The target was a DUF4325 domain-containing protein from Enterococcus. Its binding site lay mainly along a helix near the C-terminus, where hydrophobic side chains are bordered by charged and polar ones, and extended onto nearby loops and helices. The binder was a helical minibinder of 66 residues. Nothing was measured in the laboratory: every structure and outcome here is a computed prediction.

Target sequence: MEERLYISELIKSDLAVSSEKASIVFNKLQKNLKLNVSTIIDFSGIKSLTTAFLNVAIGELYRYEKKDTLNKYISIDVSTLSKLQIDKVKMVMDNSRTKYNSELKKKIDEVTLHGETD

Starting binder sequence: SVQELRRRVLRAAEAADEEVQDHLRRALAELERRAQRSPRARRRAERKLRRLEQIVRDAYPDHFRQ

Predicted starting complex, target first:
């Protein structure tokens, strides 16, 4: 099952710049993932797209899901983005995955490396 | 048992990227090695395994593991 998600319609704006608006997108994507609905993200009509928005709307998904699952169920219609915007999305996805993996590895190390002093 | 707790931790981490799973397997191997030193070391290792299970479950809630 598949849905084309028009970001400008969902957030009721052509400015994808605020974390408040980004949370609306995140919640919709997370809901679709839980329902096994594949999503095609469509940026038609978006005039401004910031990394701050992308970190919340898409990047936060990497906290809960591995790359392969997100790649399977979420796709981006790159024809609706400029080359610079495509690069921005790729950077956000890579940075978020690395960030959350590093945070978890640090927590694992904190439990295991200090176990001798317990 | 240590082996049962190890299996629970790895099961909870099924949604994790392979680099995280590899890191976790190394940590689990170290805790298993410590657990063989004495009954006291085994109890400490089991407590840490339960902590690891909780950390991983908090990171990857069951409803997101598919």
């Amino acid at each position: 099952m598949e849905e084309r998600l028009y970001i400008s319609e969902l957030i009721k704006s052509d400015l994808a710049v605020s974390s408040e608006k980004a949370s609306i997108v995140f919640n919709k994507l997370q809901k679709n993932l839980k329902l096994n609905v594949s999503t095609i993200i469509d940026f038609s009509g978006i005039k401004s797209l910031t990394t701050a928005f992308l970190n919340v709307a898409i990047g936060e998904l990497y906290r809960y899901e591995k790359k392969d699952t997100l790649n399977k169920y979420i796709s981006i219609d790159v024809s609706t983005l400029s080359k610079l915007q495509i690069d921005k999305v790729k950077m956000v996805m890579d940075n978020s995955r690395t960030k959350y993996n590093s945070e978890l590895k640090k927590k694992i190390d904190e439990v295991t490396l200090h176990g001798e002093t317990d | 048992s240590v082996q049962e707790l190890r299996r629970r931790v790895l099961r909870a981490a099924e949604a994790a990227d392979e680099e995280v799973q590899d890191h976790l397997r190394r940590a689990l191997a170290e805790l298993e090695r410590r657990a063989q030193r004495s009954p006291r070391a085994r109890r400490r290792a089991e407590r840490k395994l339960r902590r690891l299970e909780q950390i991983v479950r908090d990171a990857y809630p069951d409803h997101f593991r598919q």

In the starting model, the binder's second and third helices lay against target Leu104, Ile108, Val111 and Thr112. The loop before the second helix hydrogen-bonded to target Lys66, Lys67 and Asn101, while the fourth helix reached target Lys34. Each variant was made from, and compared with, the template, meaning the best design up to that point. Mutations always refer to the binder.

Glu19Arg was predicted to weaken binding. In the second helix, the glutamate had formed a salt bridge with target Lys105, which the arginine only grazed. Reversing the charge probably replaced an attraction with a repulsion. Binder Asp17 also lost its hydrogen bond to the backbone of target Lys67, and binder Leu31 left target Thr112.

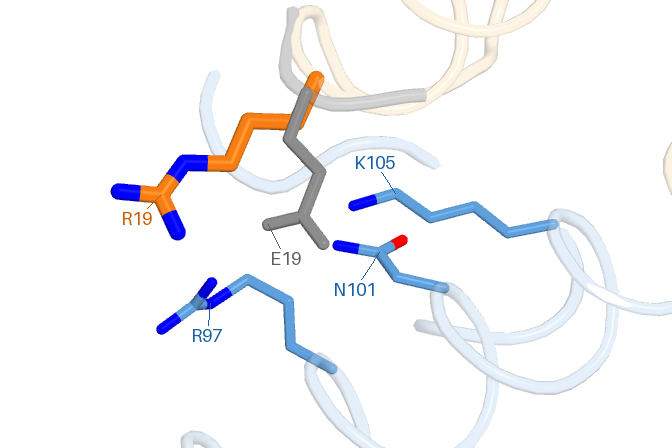
Glu19Arg, with the old side chain in gray, the new one in orange, and target Arg97, Asn101 and Lys105 in blue. Each close-up shows one of several predicted models, with close polar atoms joined by dashes; some don't hold up in repeat predictions, and the text doesn't count them.

Phe64Gln was superior by the score and became the template. The fourth-helix phenylalanine had rested against target Lys34, Tyr64 and Glu65, whereas the glutamine found no lasting partner, and binder His63 also left Lys34. These losses do not explain the gain, although a polar side chain may suit such charged surroundings better.

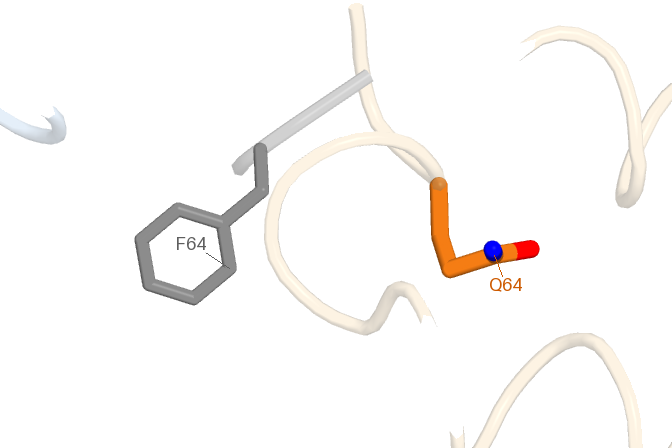
Phe64Gln, with the old binder laid onto the new pose and no target residue close enough to draw.

Tyr60Phe + Asp62Asn left predicted binding about the same, and the template was kept. Without its hydroxyl, the loop residue at position 60 still met target Leu104 but no longer target Tyr64. In the fourth helix, residue 62 exchanged packing against target Lys34 for glancing contacts with target Gln30, Tyr64 and Glu65.

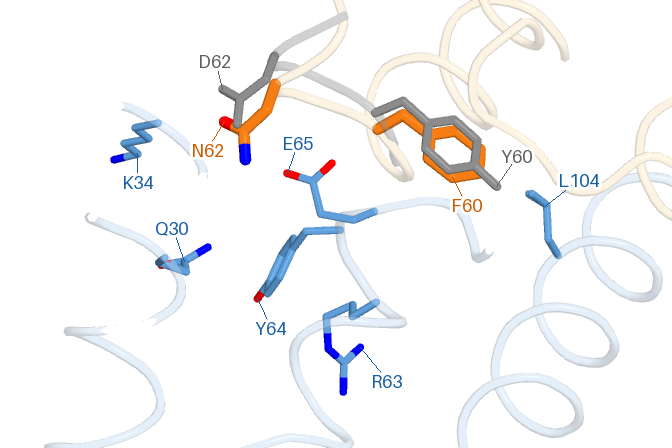
Tyr60Phe + Asp62Asn near target Gln30, Lys34, Tyr64, Glu65 and Leu104.

For Asp17Gln + Asp62Gln, the predicted effect was negative. In the binder's loop, Gln17 kept a hydrogen bond to target Asn101 and reached target Arg97, but lost the bond to the backbone of target Lys67. Binder residue 62 lost target Lys34. Both mutations lengthened a side chain and removed a negative charge near lysines, so either could have been responsible.

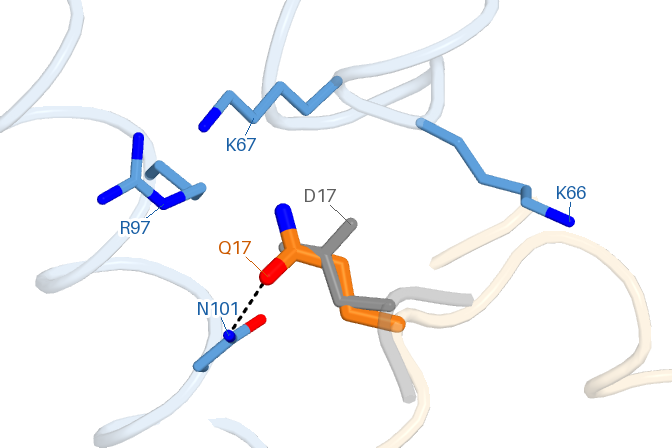
Asp17Gln among target Lys66, Lys67, Arg97 and Asn101.

Arg34His + Tyr60Phe was more likely to bind, by the model, and both mutations were carried forward. Binder residue 34, in the second helix, gave up its hydrogen bond to the backbone of target Thr112, while Phe60 this time retained both target Tyr64 and Leu104. Elsewhere, binder Ala15 regained a backbone hydrogen bond with target Lys66, and binder Ile55 reached target Val111. Neither mutation was tested alone, so the credit belongs to the pair.

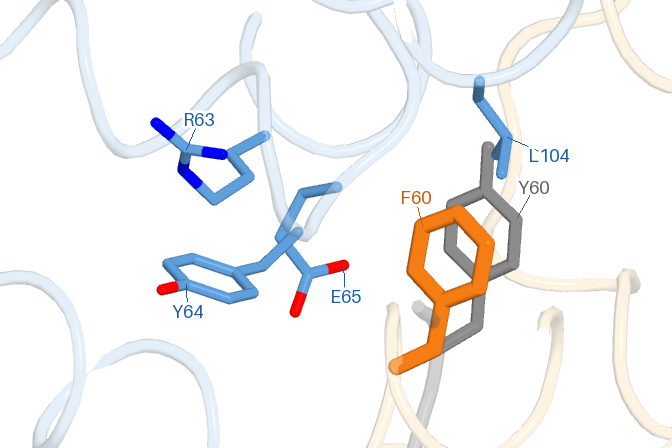
Tyr60Phe beside target Arg63, Tyr64, Glu65 and Leu104.

Glu14Ala had a neutral predicted effect and was not adopted. This loop position kept its hydrogen bond to target Lys66. The bond came from the binder's backbone, which probably explains why most of the side chain could go.

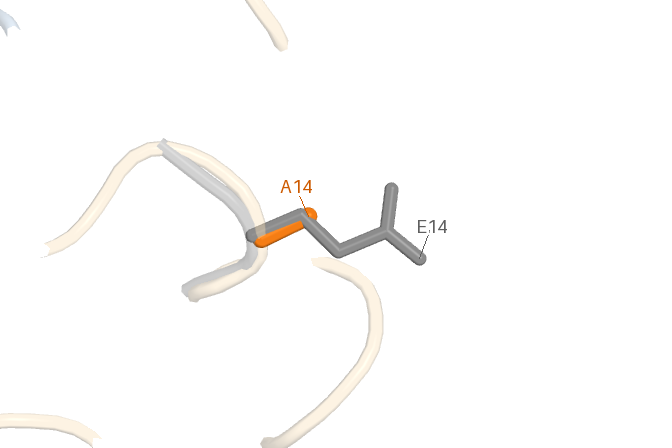
Glu14Ala, with no target residue near enough to be shown.

Glu19Asp + Lys48Phe was far inferior by the score. Binder Glu19 had bridged to both target Arg97 and Lys105; the shorter aspartate kept Lys105 and hydrogen-bonded to target Asn101, but lost Arg97. In the third helix, Phe48 stayed on target Val111 and added target Leu113. Shorter reach at one position, or an aromatic ring replacing a charge at the other, could account for the drop.

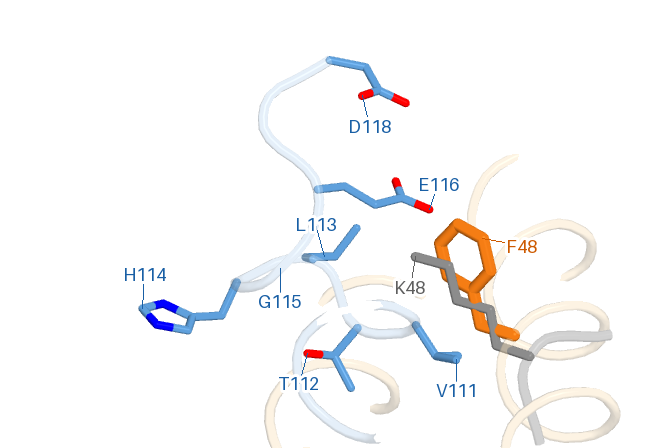
Lys48Phe near target Val111, Thr112, Leu113, Glu116 and Asp118.

Lys48Asn made the design less likely to bind, by the model. Contact with target Val111 survived, but binder Glu14 lost its backbone bond to target Lys66, and binder Glu30 came near the like charge of target Glu116. Asparagine is a poor helix former and may have unsettled the third helix, though the local contacts gave no clear cause.

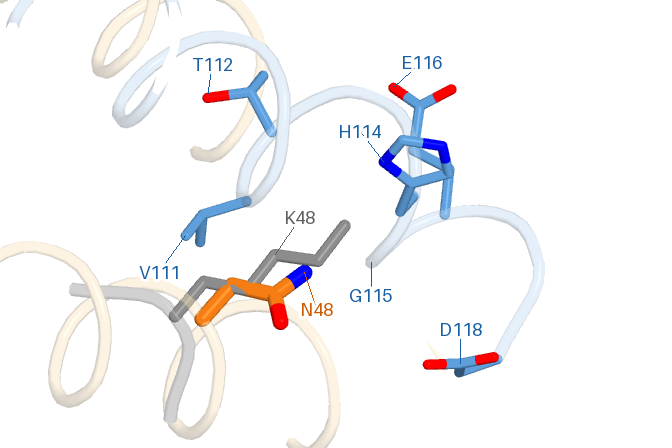
Lys48Asn with target Val111, Thr112, Gly115, Glu116 and Asp118.

Gln21Trp was predicted to weaken binding greatly. Neither side chain at this second-helix position made a persistent contact with the target. Even so, binder Glu14 lost its bond to target Lys66, and binder Asp62 lost a salt bridge it had by then formed with target Lys34. The bulky indole may have acted indirectly, altering the binder's shape or seating.

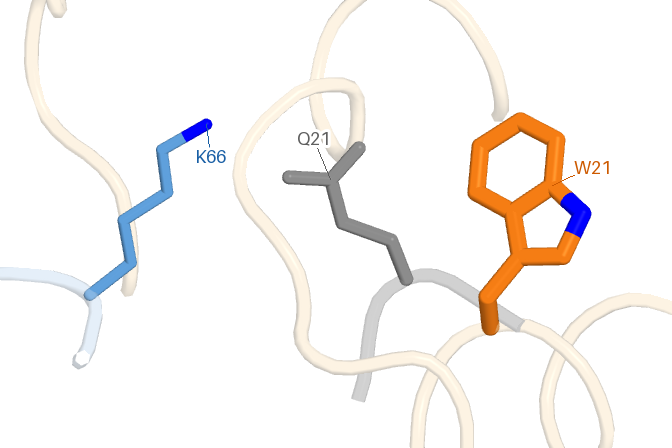
Gln21Trp shown with target Lys66.

The predicted effect of Ala15Met + His23Thr was strongly negative. In the loop, Met15 only brushed target Lys66, without the earlier backbone pairing. In the second helix, Thr23 still lay against target Lys105 and Ile108 but lacked the histidine's hydrogen bond to target Asp109. Binder Asp17, Ile55 and Phe60 also shed packing contacts. Two polar anchors went at once, so their costs could not be separated.

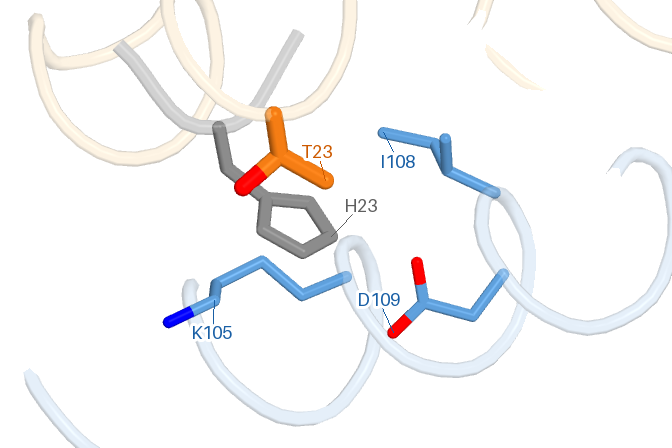
His23Thr next to target Lys105, Ile108 and Asp109.

Asp62Glu was inferior by the score. The aspartate had packed against target Lys34 and formed a salt bridge with it, while the glutamate held no stable contact. Since the charge was unchanged, the extra methylene probably left the carboxylate poorly placed or too mobile.

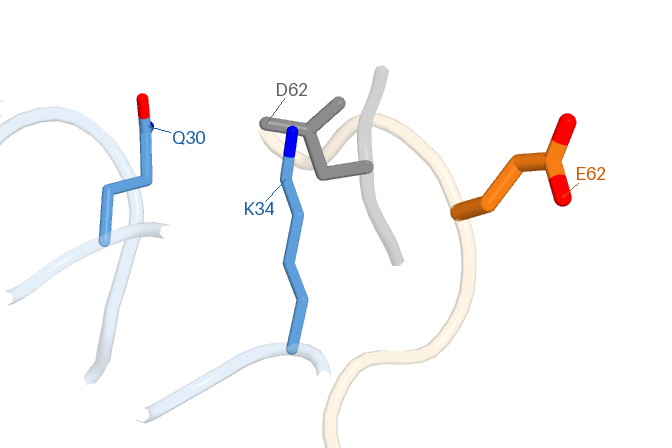
Asp62Glu near target Gln30 and Lys34.

Val56Phe was predicted to strengthen binding and joined the template. The third-helix valine had made no consistent contact, but the phenylalanine reached target Leu104 and Ile108. Covering these hydrophobic side chains apparently outweighed two lost contacts, those of binder Ile55 with target Val111 and binder Ala59 with target Leu104.

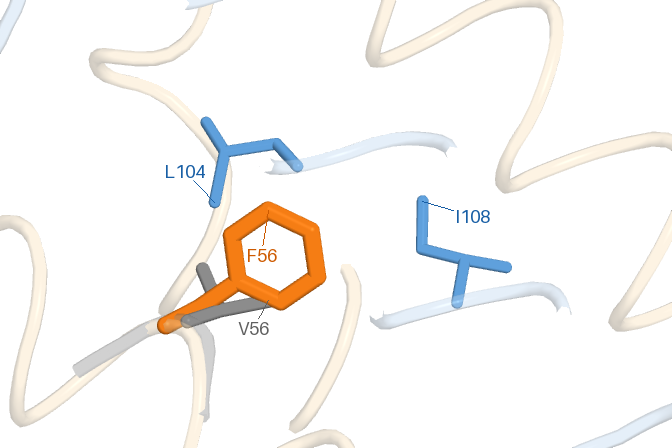
Val56Phe beside target Leu104 and Ile108.

With Glu19Asn + His23Lys, the design was much less likely to bind, by the model. Binder Glu19 had made salt bridges to target Arg97 and Lys105 and a hydrogen bond to target Asn101; the neutral asparagine merely leaned on Lys105. Binder Lys23 formed a salt bridge with target Asp109 but lost the histidine's packing on target Ile108. One new ion pair seemingly could not repay those losses.

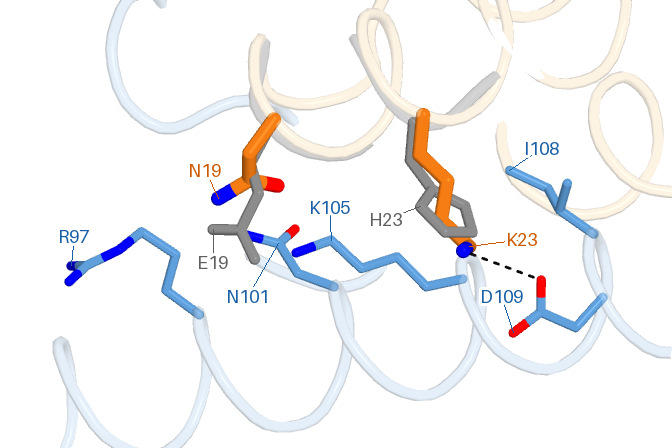
Glu19Asn + His23Lys with target Arg97, Asn101, Lys105, Ile108 and Asp109.

Arg44Gln was about level with the template by the score and was not kept. The third-helix arginine had hydrogen-bonded to the backbone of target Gly115, whereas the glutamine only skimmed target Glu116 and Asp118. A bond to this possibly flexible tail appeared to be worth little.

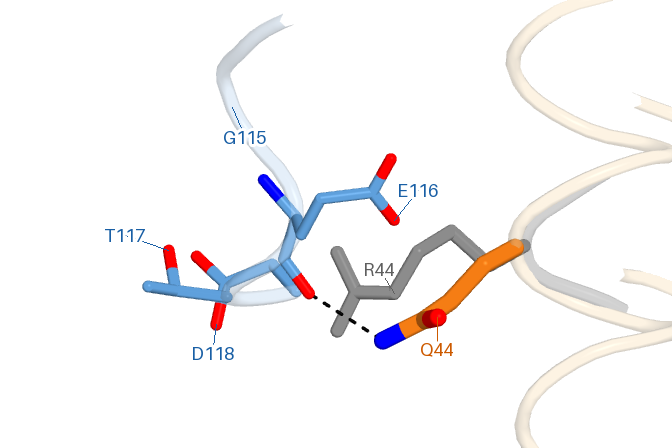
Arg44Gln near target Gly115, Glu116, Thr117 and Asp118.

Lys48Thr made no appreciable difference to predicted binding, so the lysine stayed. Threonine kept target Val111 and added target Thr112, while binder Ala27 and Leu31 left Thr112 and binder His63 lost a hydrogen bond to target Glu65. A positive charge thus seemed dispensable here. Threonine's methyl group may supply packing that asparagine could not, although the two were tried on different templates.

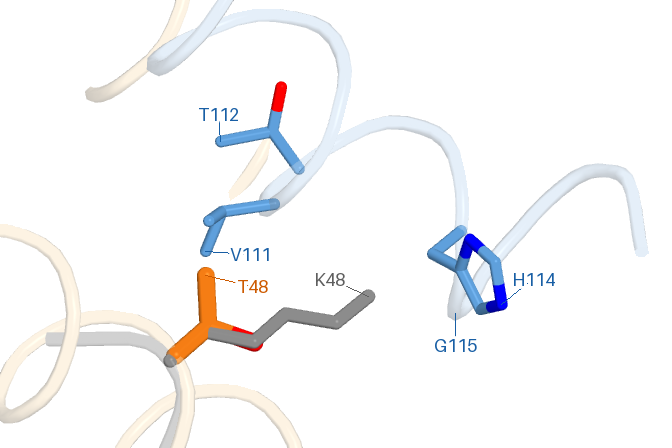
Lys48Thr with target Val111, Thr112, His114 and Gly115.

Asp17Tyr + Ile55Ala was predicted to weaken binding sharply. The tyrosine lay against target Lys67, Arg97 and Asn101 but made neither of the aspartate's hydrogen bonds, and binder Ala15 switched its backbone pairing from target Lys66 to Lys67. In the third helix, Ala55 still touched target Lys107, but neighbouring Phe56 lost target Leu104. A rearranged loop, looser helix packing or both may have been to blame.

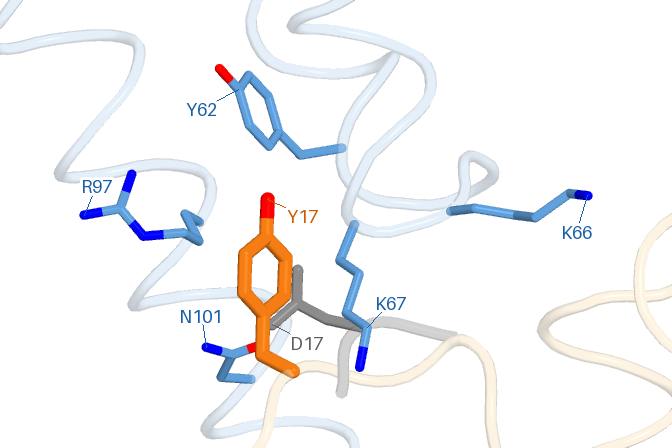
Asp17Tyr among target Tyr62, Lys66, Lys67, Arg97 and Asn101.

Ala27Gln + Leu52Trp was about as likely to bind as the template, by the model, and was not carried forward. From the second helix, Gln27 hydrogen-bonded to target Thr112 and touched target Ile108. From the third, Trp52 kept the leucine's contacts with target Ile108 and Val111 and added a bond to the Ile108 backbone. These gains may have been offset by contacts lost at binder Ala15, Leu31 and Phe56.

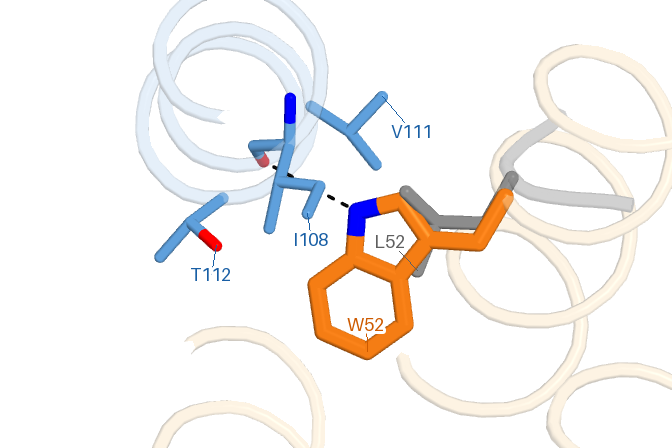
Leu52Trp beside target Ile108, Val111 and Thr112.

Val20Phe had a large negative predicted effect. The second-helix valine had sat against target Asn101 and Leu104. With phenylalanine, the binder could not be placed reliably, so no new contacts could be read. The ring was plausibly too large for a space that valine already filled.

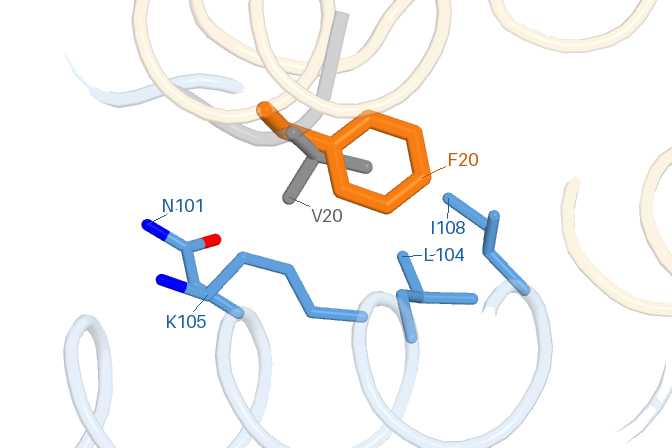
Val20Phe, laid onto the earlier design's pose, with target Asn101, Leu104, Lys105 and Ile108.

The best design overall carried Arg34His + Val56Phe + Tyr60Phe + Phe64Gln. It was far superior to the starting binder by the score, and its interface was predicted with confidence.

Final binder sequence: SVQELRRRVLRAAEAADEEVQDHLRRALAELERHAQRSPRARRRAERKLRRLEQIFRDAFPDHQRQ

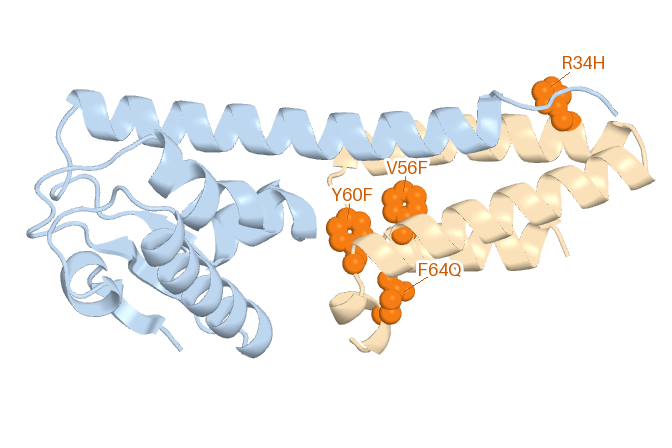
The whole final complex, with the target in pale blue, the binder in pale orange and the side chains that differ from the start as orange spheres.

Taken together, the predictions favored a binder that covers target Leu104, Ile108 and Val111 with hydrophobic side chains, here Val20, Leu24, Leu52, Phe56 and Phe60. Size apparently had to match the available room: phenylalanine helped at position 56, where valine fell short of the target, but was strongly disfavored at position 20, where valine already touched it.

Around that core, the predictions favored well-placed polar groups. Binder Asp17 bonded to target Lys67 and Asn101, Glu19 paired with target Arg97 and Lys105, His23 met target Asp109, and Asp62 paired with target Lys34, while the backbone at positions 14 and 15 held target Lys66. The evidence was most direct for positions 19 and 62, since 15, 17 and 23 were changed only in pairs. Alanine at 14, glutamine at 44 and threonine at 48 were tolerated, and glutamine was preferred to phenylalanine at 64. The binder changes to avoid, by the model, were a positive charge at 19, large aromatic rings at 20 or 21, asparagine at 48 and a longer acid at 62.